# Editing a minibinder against a Fagaceae S-protein homolog

The target was an S-protein homolog from Fagaceae, possibly a single domain of the full protein.

Target sequence: MDQMITTQLYCFVFIHLLAFGQSTSLKLTSDIVTSVRIVNHLNKKPLTYHCKSANDDLGLRTLQPNRQWEFHFHPATFETTDFYCYFFHGKLRAAFDVYVEDSRLEANCDGDHCIWTAREDGFYLYNMGTRQNVKMHNWNT

Starting binder sequence: NREIEALLARFREFYEAAVAAGIIEVDDDDDDGGKPSKRAVWELFRQYLDDDDGDEDAAFEDLREALLMSAQPPQ

Predicted structure:
Amino acid sequence: MDQMITTQLYCFVFIHLLAFGQSTSLKLTSDIVTSVRIVNHLNKKPLTYHCKSANDDLGLRTLQPNRQWEFHFHPATFETTDFYCYFFHGKLRAAFDVYVEDSRLEANCDGDHCIWTAREDGFYLYNMGTRQNVKMHNWNT
Amino acid sequence: NREIEALLARFREFYEAAVAAGIIEVDDDDDDGGKPSKRAVWELFRQYLDDDDGDEDAAFEDLREALLMSAQPPQ
């Protein structure tokens, strides 16, 4: 009984969406695209990192020296989208939010584009207003 | 050579166990180096192996600890 009702509801909603001209297949259309960039400025060493939010796991990745990696997302309408990353430089570790919707990161990133740079002495966030990299975090052992 | 083949076999077993345990998410997306999760785990392992002067047991333990840390939900 419940399975039949659920199936009919899915068909009903799907048909009505088609009838109302919801023909675009794109799930995400947005006027605003937020980005986070990770830049590896370690001295000839790879950076290992793992970024995720409440809903997305971007997977463990490696970034060769002097390379960069960037991801994009649309902030959710009815939930806060924060991204948290774990970083590894051999036995050195760091973990912090690379994007937080209501924090000082918005002031540094102008709300849309956060640029993080990993150096041997810590992590720097580019400040759009001052055009300078500001040290935000240290490596931990 | 046999030592390298044994190390690669041990790494493969470790990696497959970590994927099966849900510690590593398999990702189909490309990055600068192909399959990002397996390559990233290998690169981190090699760094630990070097830091631990070739001690495989120590390197795998360091790797396990790093992977478990990164498997935690966001803070």
């Amino acid at each position: 009984m419940d399975q039949m009702i659920t199936t009919q509801l899915y068909c009903f909603v799907f048909i009505h969406l088609l009838a109302f001209g919801q023909s675009t297949s794109l799930k995400l259309t947005s006027d605003i695209v937020t980005s986070v960039r990770i830049v590896n400025h370690l001295n000839k060493k790879p950076l290992t990192y793992h970024c995720k939010s409440a809903n997305d796991d971007l997977g463990l990745r490696t970034l060769q020296p002097n390379r960069q990696w960037e991801f994009h997302f649309h902030p959710a309408t009815f939930e806060t989208t924060d991204f948290y990353c774990y970083f590894f430089h051999g036995k050195l570790r760091a973990a912090f939010d690379v994007y937080v919707e209501d924090s000082r990161l918005e002031a540094n990133c102008d709300g849309d584009h956060c640029i993080w740079t990993a150096r041997e002495d810590g992590f720097y966030l580019y400040n759009m207003g001052t055009r300078q990299n500001v040290k935000m975090h240290n490596w931990n052992t | 050579n046999r030592e390298i083949e044994a190390l690669l076999a041990r790494f493969r077993e470790f990696y497959e166990a970590a994927v099966a345990a849900g510690i590593i998410e398999v990702d189909d997306d490309d990055d600068d180096g192909g399959k990002p999760s397996k390559r990233a785990v290998w690169e981190l392992f090699r760094q630990y192996l070097d830091d631990d002067d070739g001690d495989e047991d120590a390197a795998f333990e360091d790797l396990r600890e790093a992977l478990l840390m990164s498997a935690q939900p966001p803070q």

None of these binders was made or assayed, and all structures and binding effects are computed predictions.

## Trial 1: Positions 27 and 70

The binder received arginine in place of Asp27 and glycine in place of Ser70. Predicted binding was far weaker than for the starting design, which remained the parent sequence, the best design so far and the basis for the next edits.

Binder Ser70, in helix 3, had hydrogen-bonded to target His50 through its side chain and to His50 and Lys52 through its backbone, while resting against target His50, Tyr86 and Phe88. Asp27, in a binder loop, had no lasting target contact. The variant could not be placed reliably on the target. Loss of the serine hydroxyl and glycine's tendency to loosen helices were plausible causes, although the edits were not separated.

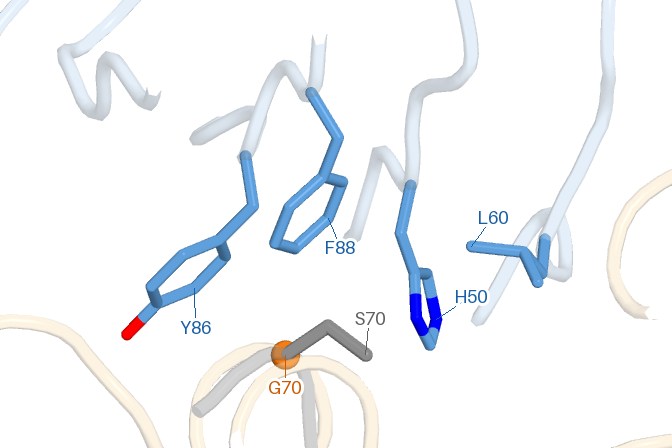
Glycine (orange) in place of binder Ser70 (gray), with target His50, Leu60, Tyr86 and Phe88 in blue. Throughout, dashed lines are the polar contacts of just the one model drawn; the description keeps to bonds found in a majority of the models.

## Trial 2: Positions 66 and 74

Leucine in place of Ala66, together with glutamine in place of Pro74, was predicted to destabilize the complex greatly. In the parent sequence, Ala66 of helix 3 lay against target Phe88, and Pro74 of the tail lay against target Lys52, Ser53 and Tyr84. No dependable bound structure emerged for the variant. Leucine may have crowded the phenyl ring, or the tail may have needed proline's rigidity. Neither edit was kept.

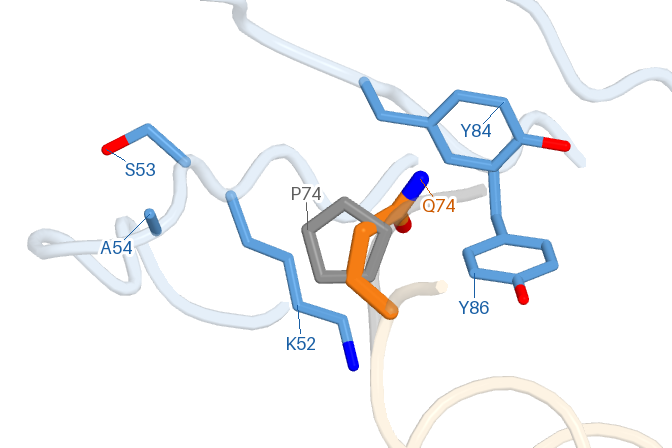
Glutamine in place of binder Pro74, with target Lys52, Ser53, Ala54, Tyr84 and Tyr86.

## Trial 3: Position 71

With glutamate in place of Ala71, at the end of binder helix 3, predicted affinity decreased sharply. The alanine backbone had hydrogen-bonded to target Lys52, whereas glutamate only grazed that lysine despite their opposite charges. Binder Met69 also lost contact with target Phe88, and binder Ser70 lost its backbone hydrogen bond to target His50. The larger side chain apparently unsettled the whole helix end, and alanine was retained.

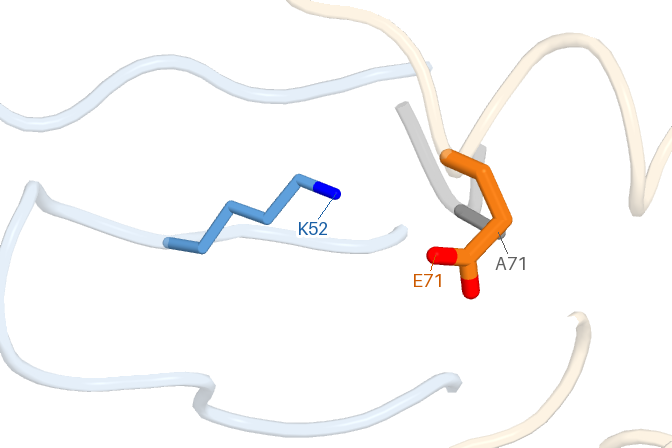
Glutamate in place of binder Ala71, with target Lys52.

## Trial 4: Position 44

Lysine was put in place of Leu44 in binder helix 2. The predicted effect was strongly negative, and the edit was dropped. Leucine had made nonpolar contact with target Thr48 and Phe88; with lysine, the binder's position on the target became uncertain. Burying a charge without a partner is costly, which probably made lysine a poor match for this patch.

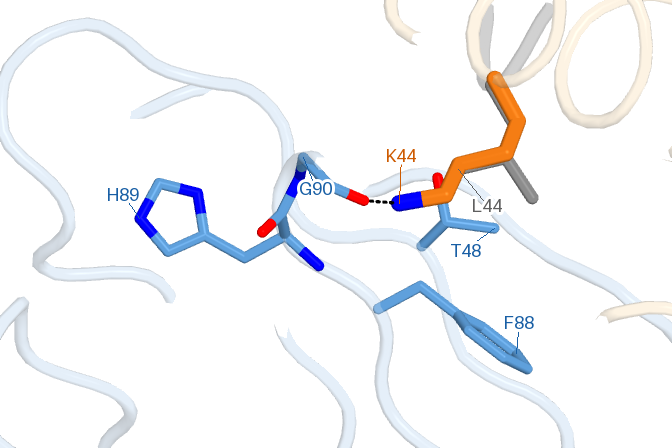
Lysine in place of binder Leu44, with target Thr48, Phe88, His89 and Gly90.

## Trial 5: Position 71

Threonine in place of Ala71 made predicted binding much weaker and was not adopted. The backbone hydrogen bond from this position to target Lys52 survived. New contacts even appeared, including a salt bridge from binder Glu65 to target Arg93 and a backbone hydrogen bond from binder Met69 to target Tyr86.

As with glutamate, however, binder Met69 left target Phe88 and the binder Ser70 backbone released target His50. The binder Gln72 backbone also lost its bond to target Lys52. The recurring pattern suggested that a small residue at position 71 helped its neighbors sit properly.

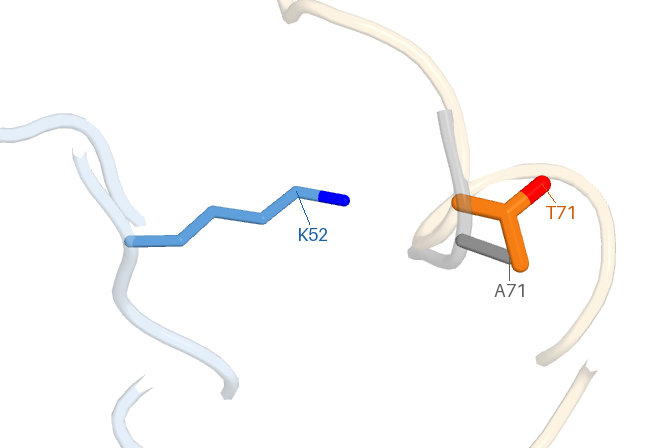
Threonine in place of binder Ala71, with target Lys52.

## Trial 6: Positions 70 and 75

This trial combined tryptophan in place of Ser70 with phenylalanine in place of Gln75. Predicted affinity decreased steeply, so the parent sequence stood.

Tryptophan lay against target Thr48, Leu60 and Phe88 but made none of serine's hydrogen bonds. At the binder's tip, where glutamine had touched target Tyr84, phenylalanine also reached target His50, Lys52 and Tyr86. Meanwhile binder Glu25, Val41 and Leu44 parted from target Asp57, Leu60 and Thr48, respectively. The aromatic rings seemed to have gained their contacts by displacing the binder, though neither edit could be blamed individually.

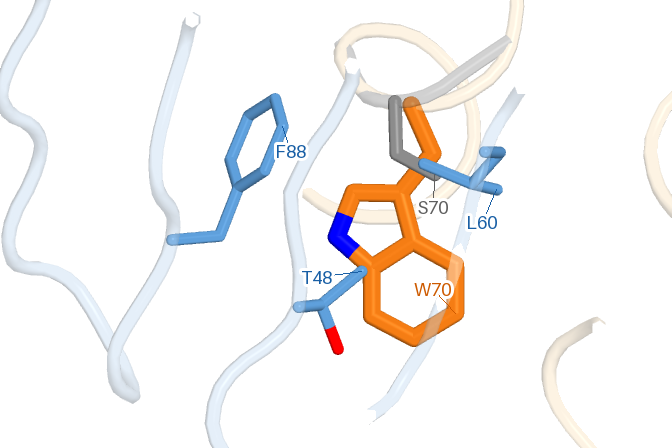
Tryptophan in place of binder Ser70, with the old binder laid onto the new pose beside target Thr48, Leu60 and Phe88.

## Trial 7: Position 72

Arginine in place of Gln72, in the binder's tail, had a negative predicted effect and was discarded. The glutamine backbone had hydrogen-bonded to target Lys52 and Tyr86, and arginine kept only the link to Lys52. Binder Pro73 lost its backbone bond to Tyr86 as well, while binder Gln47 gained contact with target Pro46. The new side chain probably altered the path of the tail, which would matter even where the backbone did the bonding.

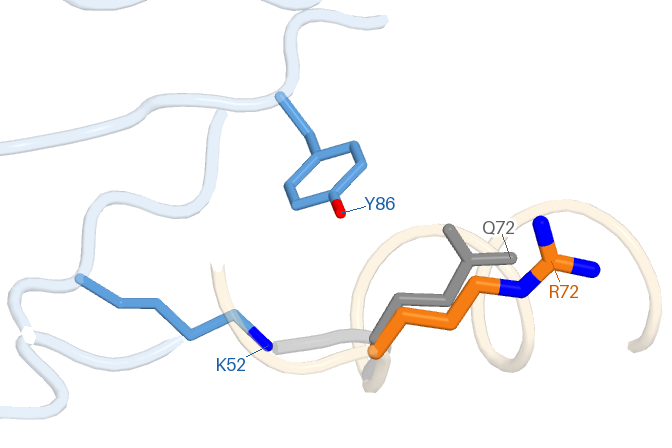
Arginine in place of binder Gln72, with target Lys52 and Tyr86.

## Trial 8: Positions 31 and 66

Glutamate was introduced in place of both Asp31 and Ala66. The pair was predicted to destabilize the complex severely and was not carried forward. Asp31, in binder helix 2, had made no consistent contact, whereas Ala66 had sat against target Phe88. The variant's binding geometry could not be established. A larger, charged group facing the phenyl ring seemed a likelier cause than the conservative edit at position 31, although this trial did not isolate it.

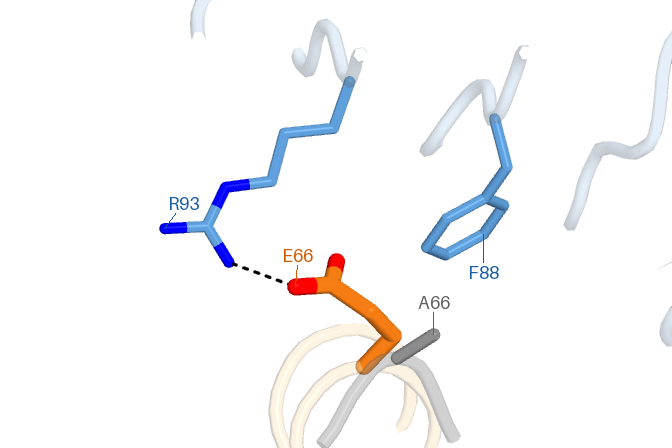
Glutamate in place of binder Ala66, with target Phe88 and Arg93.

## Trial 9: Position 36

With glutamine in place of Pro36, in binder helix 2, predicted affinity increased. Proline had only brushed target Leu60 and Arg61. Glutamine lay along Arg61 and hydrogen-bonded to it, a natural role for a long side chain ending in an amide. That contact may have helped, as may the removal of proline from a helix. The variant became the parent sequence.

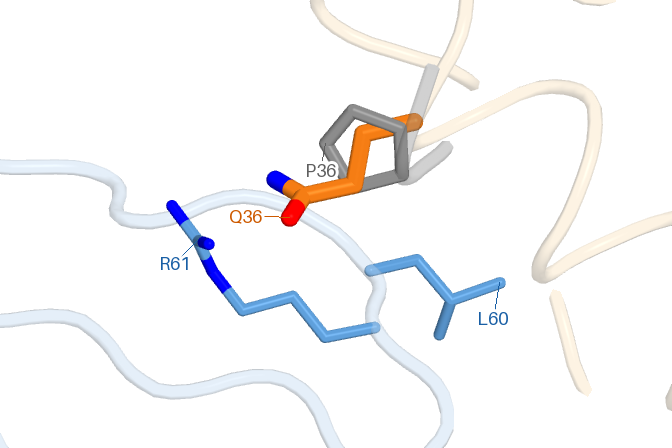
Glutamine in place of binder Pro36, with target Leu60 and Arg61.

## Trial 10: Positions 40 and 70

Threonine in place of Ala40 and glutamine in place of Ser70 left predicted binding about the same, and neither was kept. In binder helix 2, threonine met target Leu60 and Arg61 as alanine had. Glutamine preserved serine's side-chain hydrogen bond to target His50, its backbone bond to target Lys52 and its aromatic contacts, though not its backbone bond to His50.

Elsewhere, binder Glu43 gained a hydrogen bond to target Thr62, while binder Gln36 and Glu25 left target Arg61 and Asp57, respectively. These changes may have offset one another. Position 70 appeared to tolerate a flexible polar group that could still bond to the histidine.

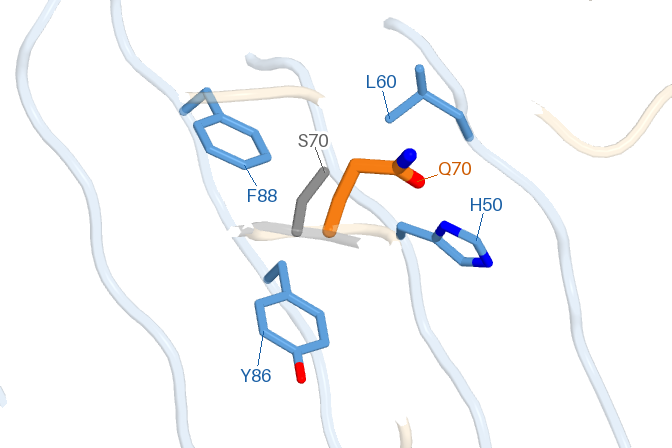
Glutamine in place of binder Ser70, with target His50, Leu60, Tyr86 and Phe88.

## Trial 11: Positions 43 and 48

Binder helix 2 received histidine in place of Glu43 and serine in place of Tyr48. Predicted binding was far weaker, and both edits were dropped. Histidine still touched target Thr62, as glutamate had. Tyrosine had covered target Gly90 and Lys91 and hydrogen-bonded to the Gly90 backbone, but serine held no stable contact. Binder Glu25 also left target Asp57. Serine's short reach was the most evident explanation, although histidine could have contributed.

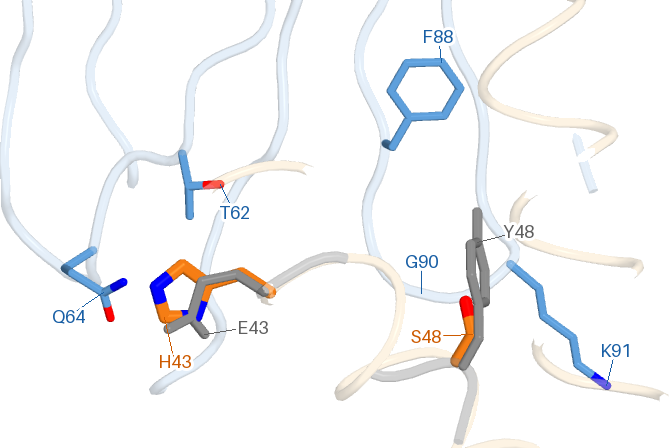
Serine in place of binder Tyr48 and histidine in place of binder Glu43, with target Thr62, Gln64, Phe88, Gly90 and Lys91.

## Trial 12: Position 70

Phenylalanine in place of Ser70 had a strongly negative predicted effect. Serine had fitted among target His50, Tyr86 and Phe88, and the variant yielded no trustworthy arrangement of the complex. Because this edit stood alone, it showed the sensitivity of position 70 directly. A rigid ring with no polar group for His50 was presumably both too bulky and chemically mismatched. Serine stayed.

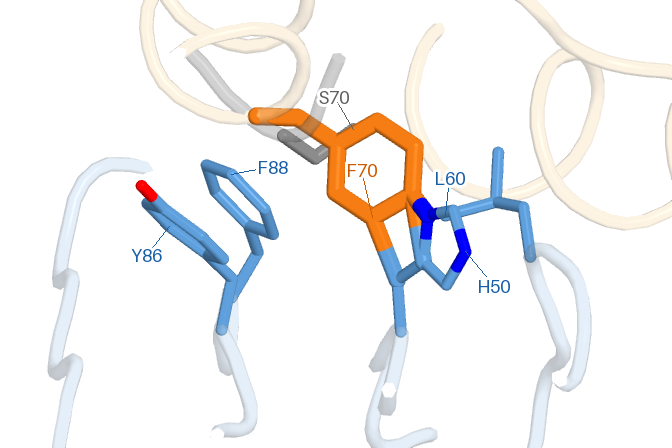
Phenylalanine in place of binder Ser70, with target His50, Leu60, Tyr86 and Phe88.

## Trial 13: Position 66

When isoleucine was put in place of Ala66, predicted affinity decreased greatly, and the parent sequence was retained. Both residues touched target Phe88, so the contacts did not explain the loss. Isoleucine's branched side chain may have fitted less comfortably against the ring or favored the helix less than alanine did. Limited room would also be consistent with the earlier leucine and glutamate variants.

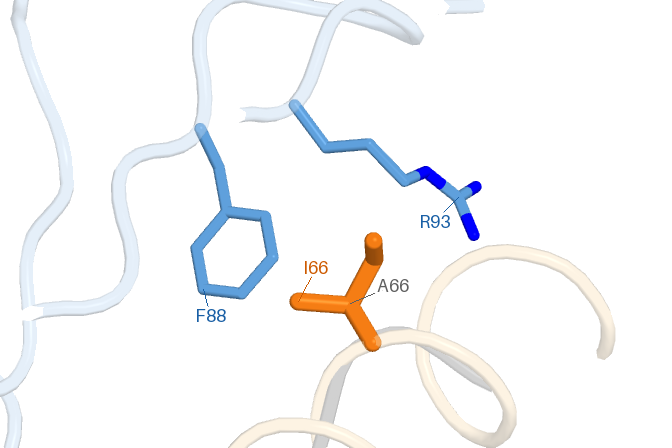
Isoleucine in place of binder Ala66, with target Phe88 and Arg93.

## Trial 14: Positions 25 and 69

Lysine in place of Glu25, together with tyrosine in place of Met69, was predicted to stabilize the complex. Both edits entered the parent sequence.

The contact partners did not change: binder loop residue 25 still touched target Asp57, and residue 69 in helix 3 still lay against target Tyr86, Phe88 and Arg93. Lysine removed a negative charge near the aspartate, although it formed no salt bridge. Tyrosine offered a broad ring suited to aromatic and arginine neighbors. Either edit, or both, could have supplied the gain.

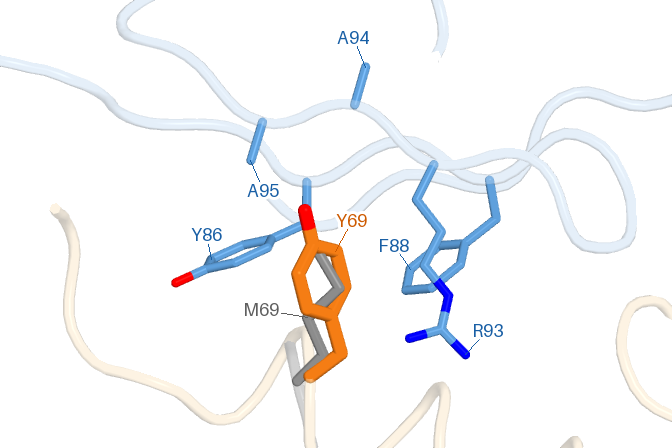
Tyrosine in place of binder Met69, with target Tyr86, Phe88, Arg93, Ala94 and Ala95.

## Trial 15: Position 47

With serine in place of Gln47, in binder helix 2, the predicted effect was roughly neutral. Glutamine had touched target Pro46 and hydrogen-bonded to the backbone of target Gly90, while serine scarcely reached Gly90. Those contacts therefore seemed to contribute little. The edit was not adopted.

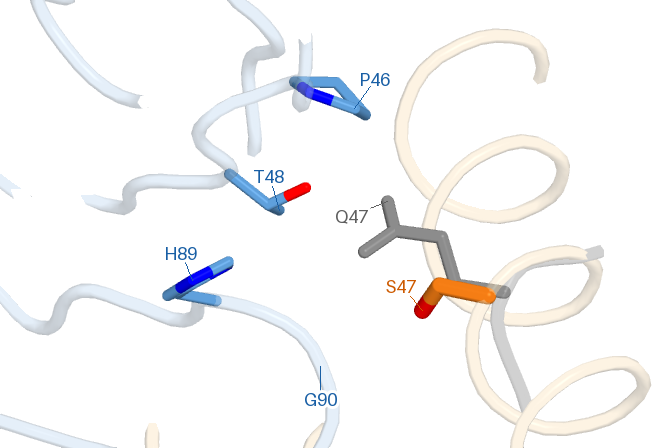
Serine in place of binder Gln47, with target Pro46, Thr48, His89 and Gly90.

## Trial 16: Positions 66 and 69

Binder helix 3 received histidine in place of Ala66 and glutamate in place of Tyr69. Predicted binding became much weaker, and the parent sequence stood. Both original residues had touched target Phe88, and tyrosine had also met target Tyr86 and Arg93. The modeling left the variant's placement unresolved. Crowding at position 66 and the exchange of a ring for a charge at position 69 were both credible causes.

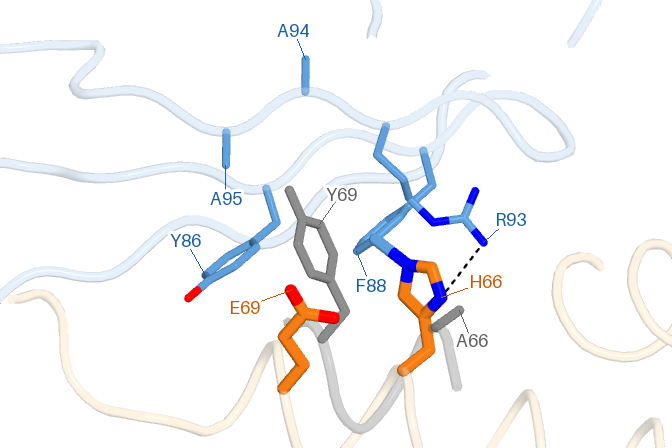
Glutamate in place of binder Tyr69 and histidine in place of binder Ala66, with target Tyr86, Phe88, Arg93, Ala94 and Ala95.

## Trial 17: Position 37

Isoleucine in place of Ser37, in binder helix 2, made predicted binding stronger and was carried forward. Serine had made only glancing contact with target Leu60, whereas isoleucine settled against target Gly59. Glycine leaves its backbone accessible, and the larger nonpolar group probably covered that surface better. Binder Glu43 also gained a hydrogen bond to target Thr62. Binder Gln47 lost its bond to the target Gly90 backbone, again suggesting that this bond was dispensable.

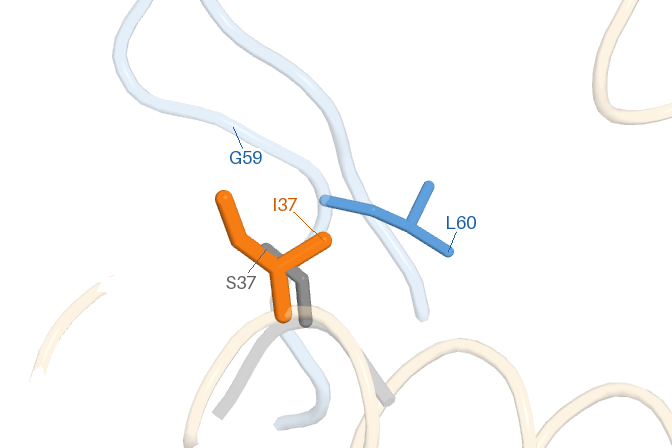
Isoleucine in place of binder Ser37, with target Gly59 and Leu60.

## Trial 18: Position 40

Leucine in place of Ala40 was predicted to destabilize the complex greatly and was discarded. It kept alanine's contacts with target Leu60 and Arg61 and added Thr62. Binder Lys25 also gained a salt bridge with target Asp57, and binder Gln72 came to rest against target Tyr86.

Within helix 2, however, binder Gln36 lost its hydrogen bond to target Arg61, and binder Ile37 and Val41 left target Gly59 and Leu60, respectively. Leucine apparently acted as a wedge, lifting its neighbors away at a site that had accommodated the smaller threonine.

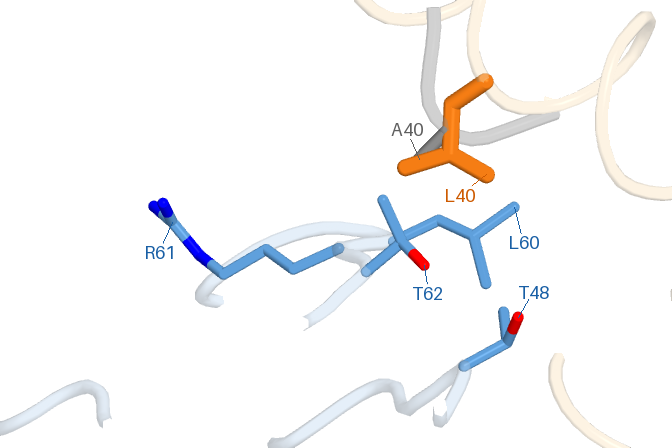
Leucine in place of binder Ala40, with target Thr48, Leu60, Arg61 and Thr62.

## Trial 19: Positions 51 and 71

This trial paired phenylalanine in place of Asp51 with lysine in place of Ala71. Predicted affinity decreased sharply, and neither edit was kept. Asp51, in binder helix 2, had only skimmed target Gly90, while the Ala71 backbone had bonded to target Lys52. No reliable complex was obtained. Added bulk and a positive charge near that lysine would fit the earlier sensitivity of position 71, but a cost from phenylalanine could not be excluded.

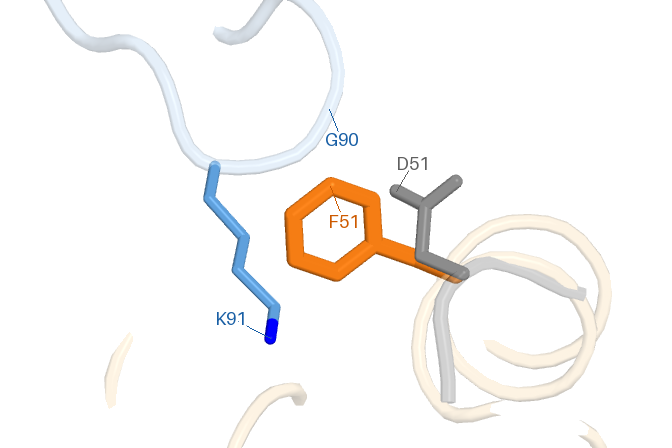
Phenylalanine in place of binder Asp51, with the variant laid onto the earlier design's pose beside target Gly90 and Lys91.

## The resulting design

The best design came from trial 17. It carried lysine in place of Glu25, glutamine in place of Pro36, isoleucine in place of Ser37 and tyrosine in place of Met69. Its predicted binding was far stronger than that of the starting design, and its interface was modeled with confidence.

Final binder sequence: NREIEALLARFREFYEAAVAAGIIKVDDDDDDGGKQIKRAVWELFRQYLDDDDGDEDAAFEDLREALLYSAQPPQ

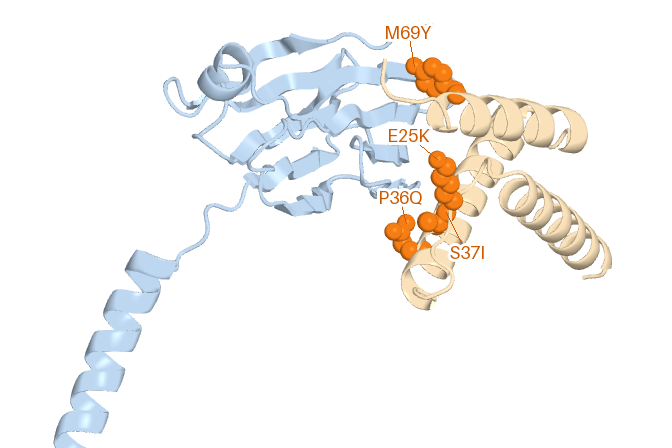
The whole final complex, with the target in pale blue, the binder in pale orange and the side chains that differ from the start as orange spheres.

## What this target wants from a binder

Against target His50, Tyr86 and Phe88, the predictions favored a closely fitting helix 3, with alanine at binder position 66 and a hydrogen-bonding residue at 70, either serine or possibly glutamine. Tyrosine suited position 69, although its benefit was never separated from that of lysine at 25. Alanine at 71 and the original tail preserved backbone hydrogen bonds to target Lys52 and Tyr86.

Along target Gly59 to Thr62, the predictions favored glutamine at binder position 36, nonpolar isoleucine at 37 and a small residue at 40. Farther along helix 2, they favored leucine at 44 against target Thr48 and tyrosine at 48 against target Gly90 and Lys91. Binder Asp52 and Asp62 formed salt bridges with that lysine but were never varied, while position 47 tolerated a shorter side chain.

The predictions argued against larger residues at binder positions 66 and 71, leucine at 40, a positive charge at 44, arginine at 72 and aromatic rings at 70. Paired edits also cast doubt on glycine at 70 and serine at 48. Overall, they favored extending a side chain where it could reach more of the target without displacing its neighbors.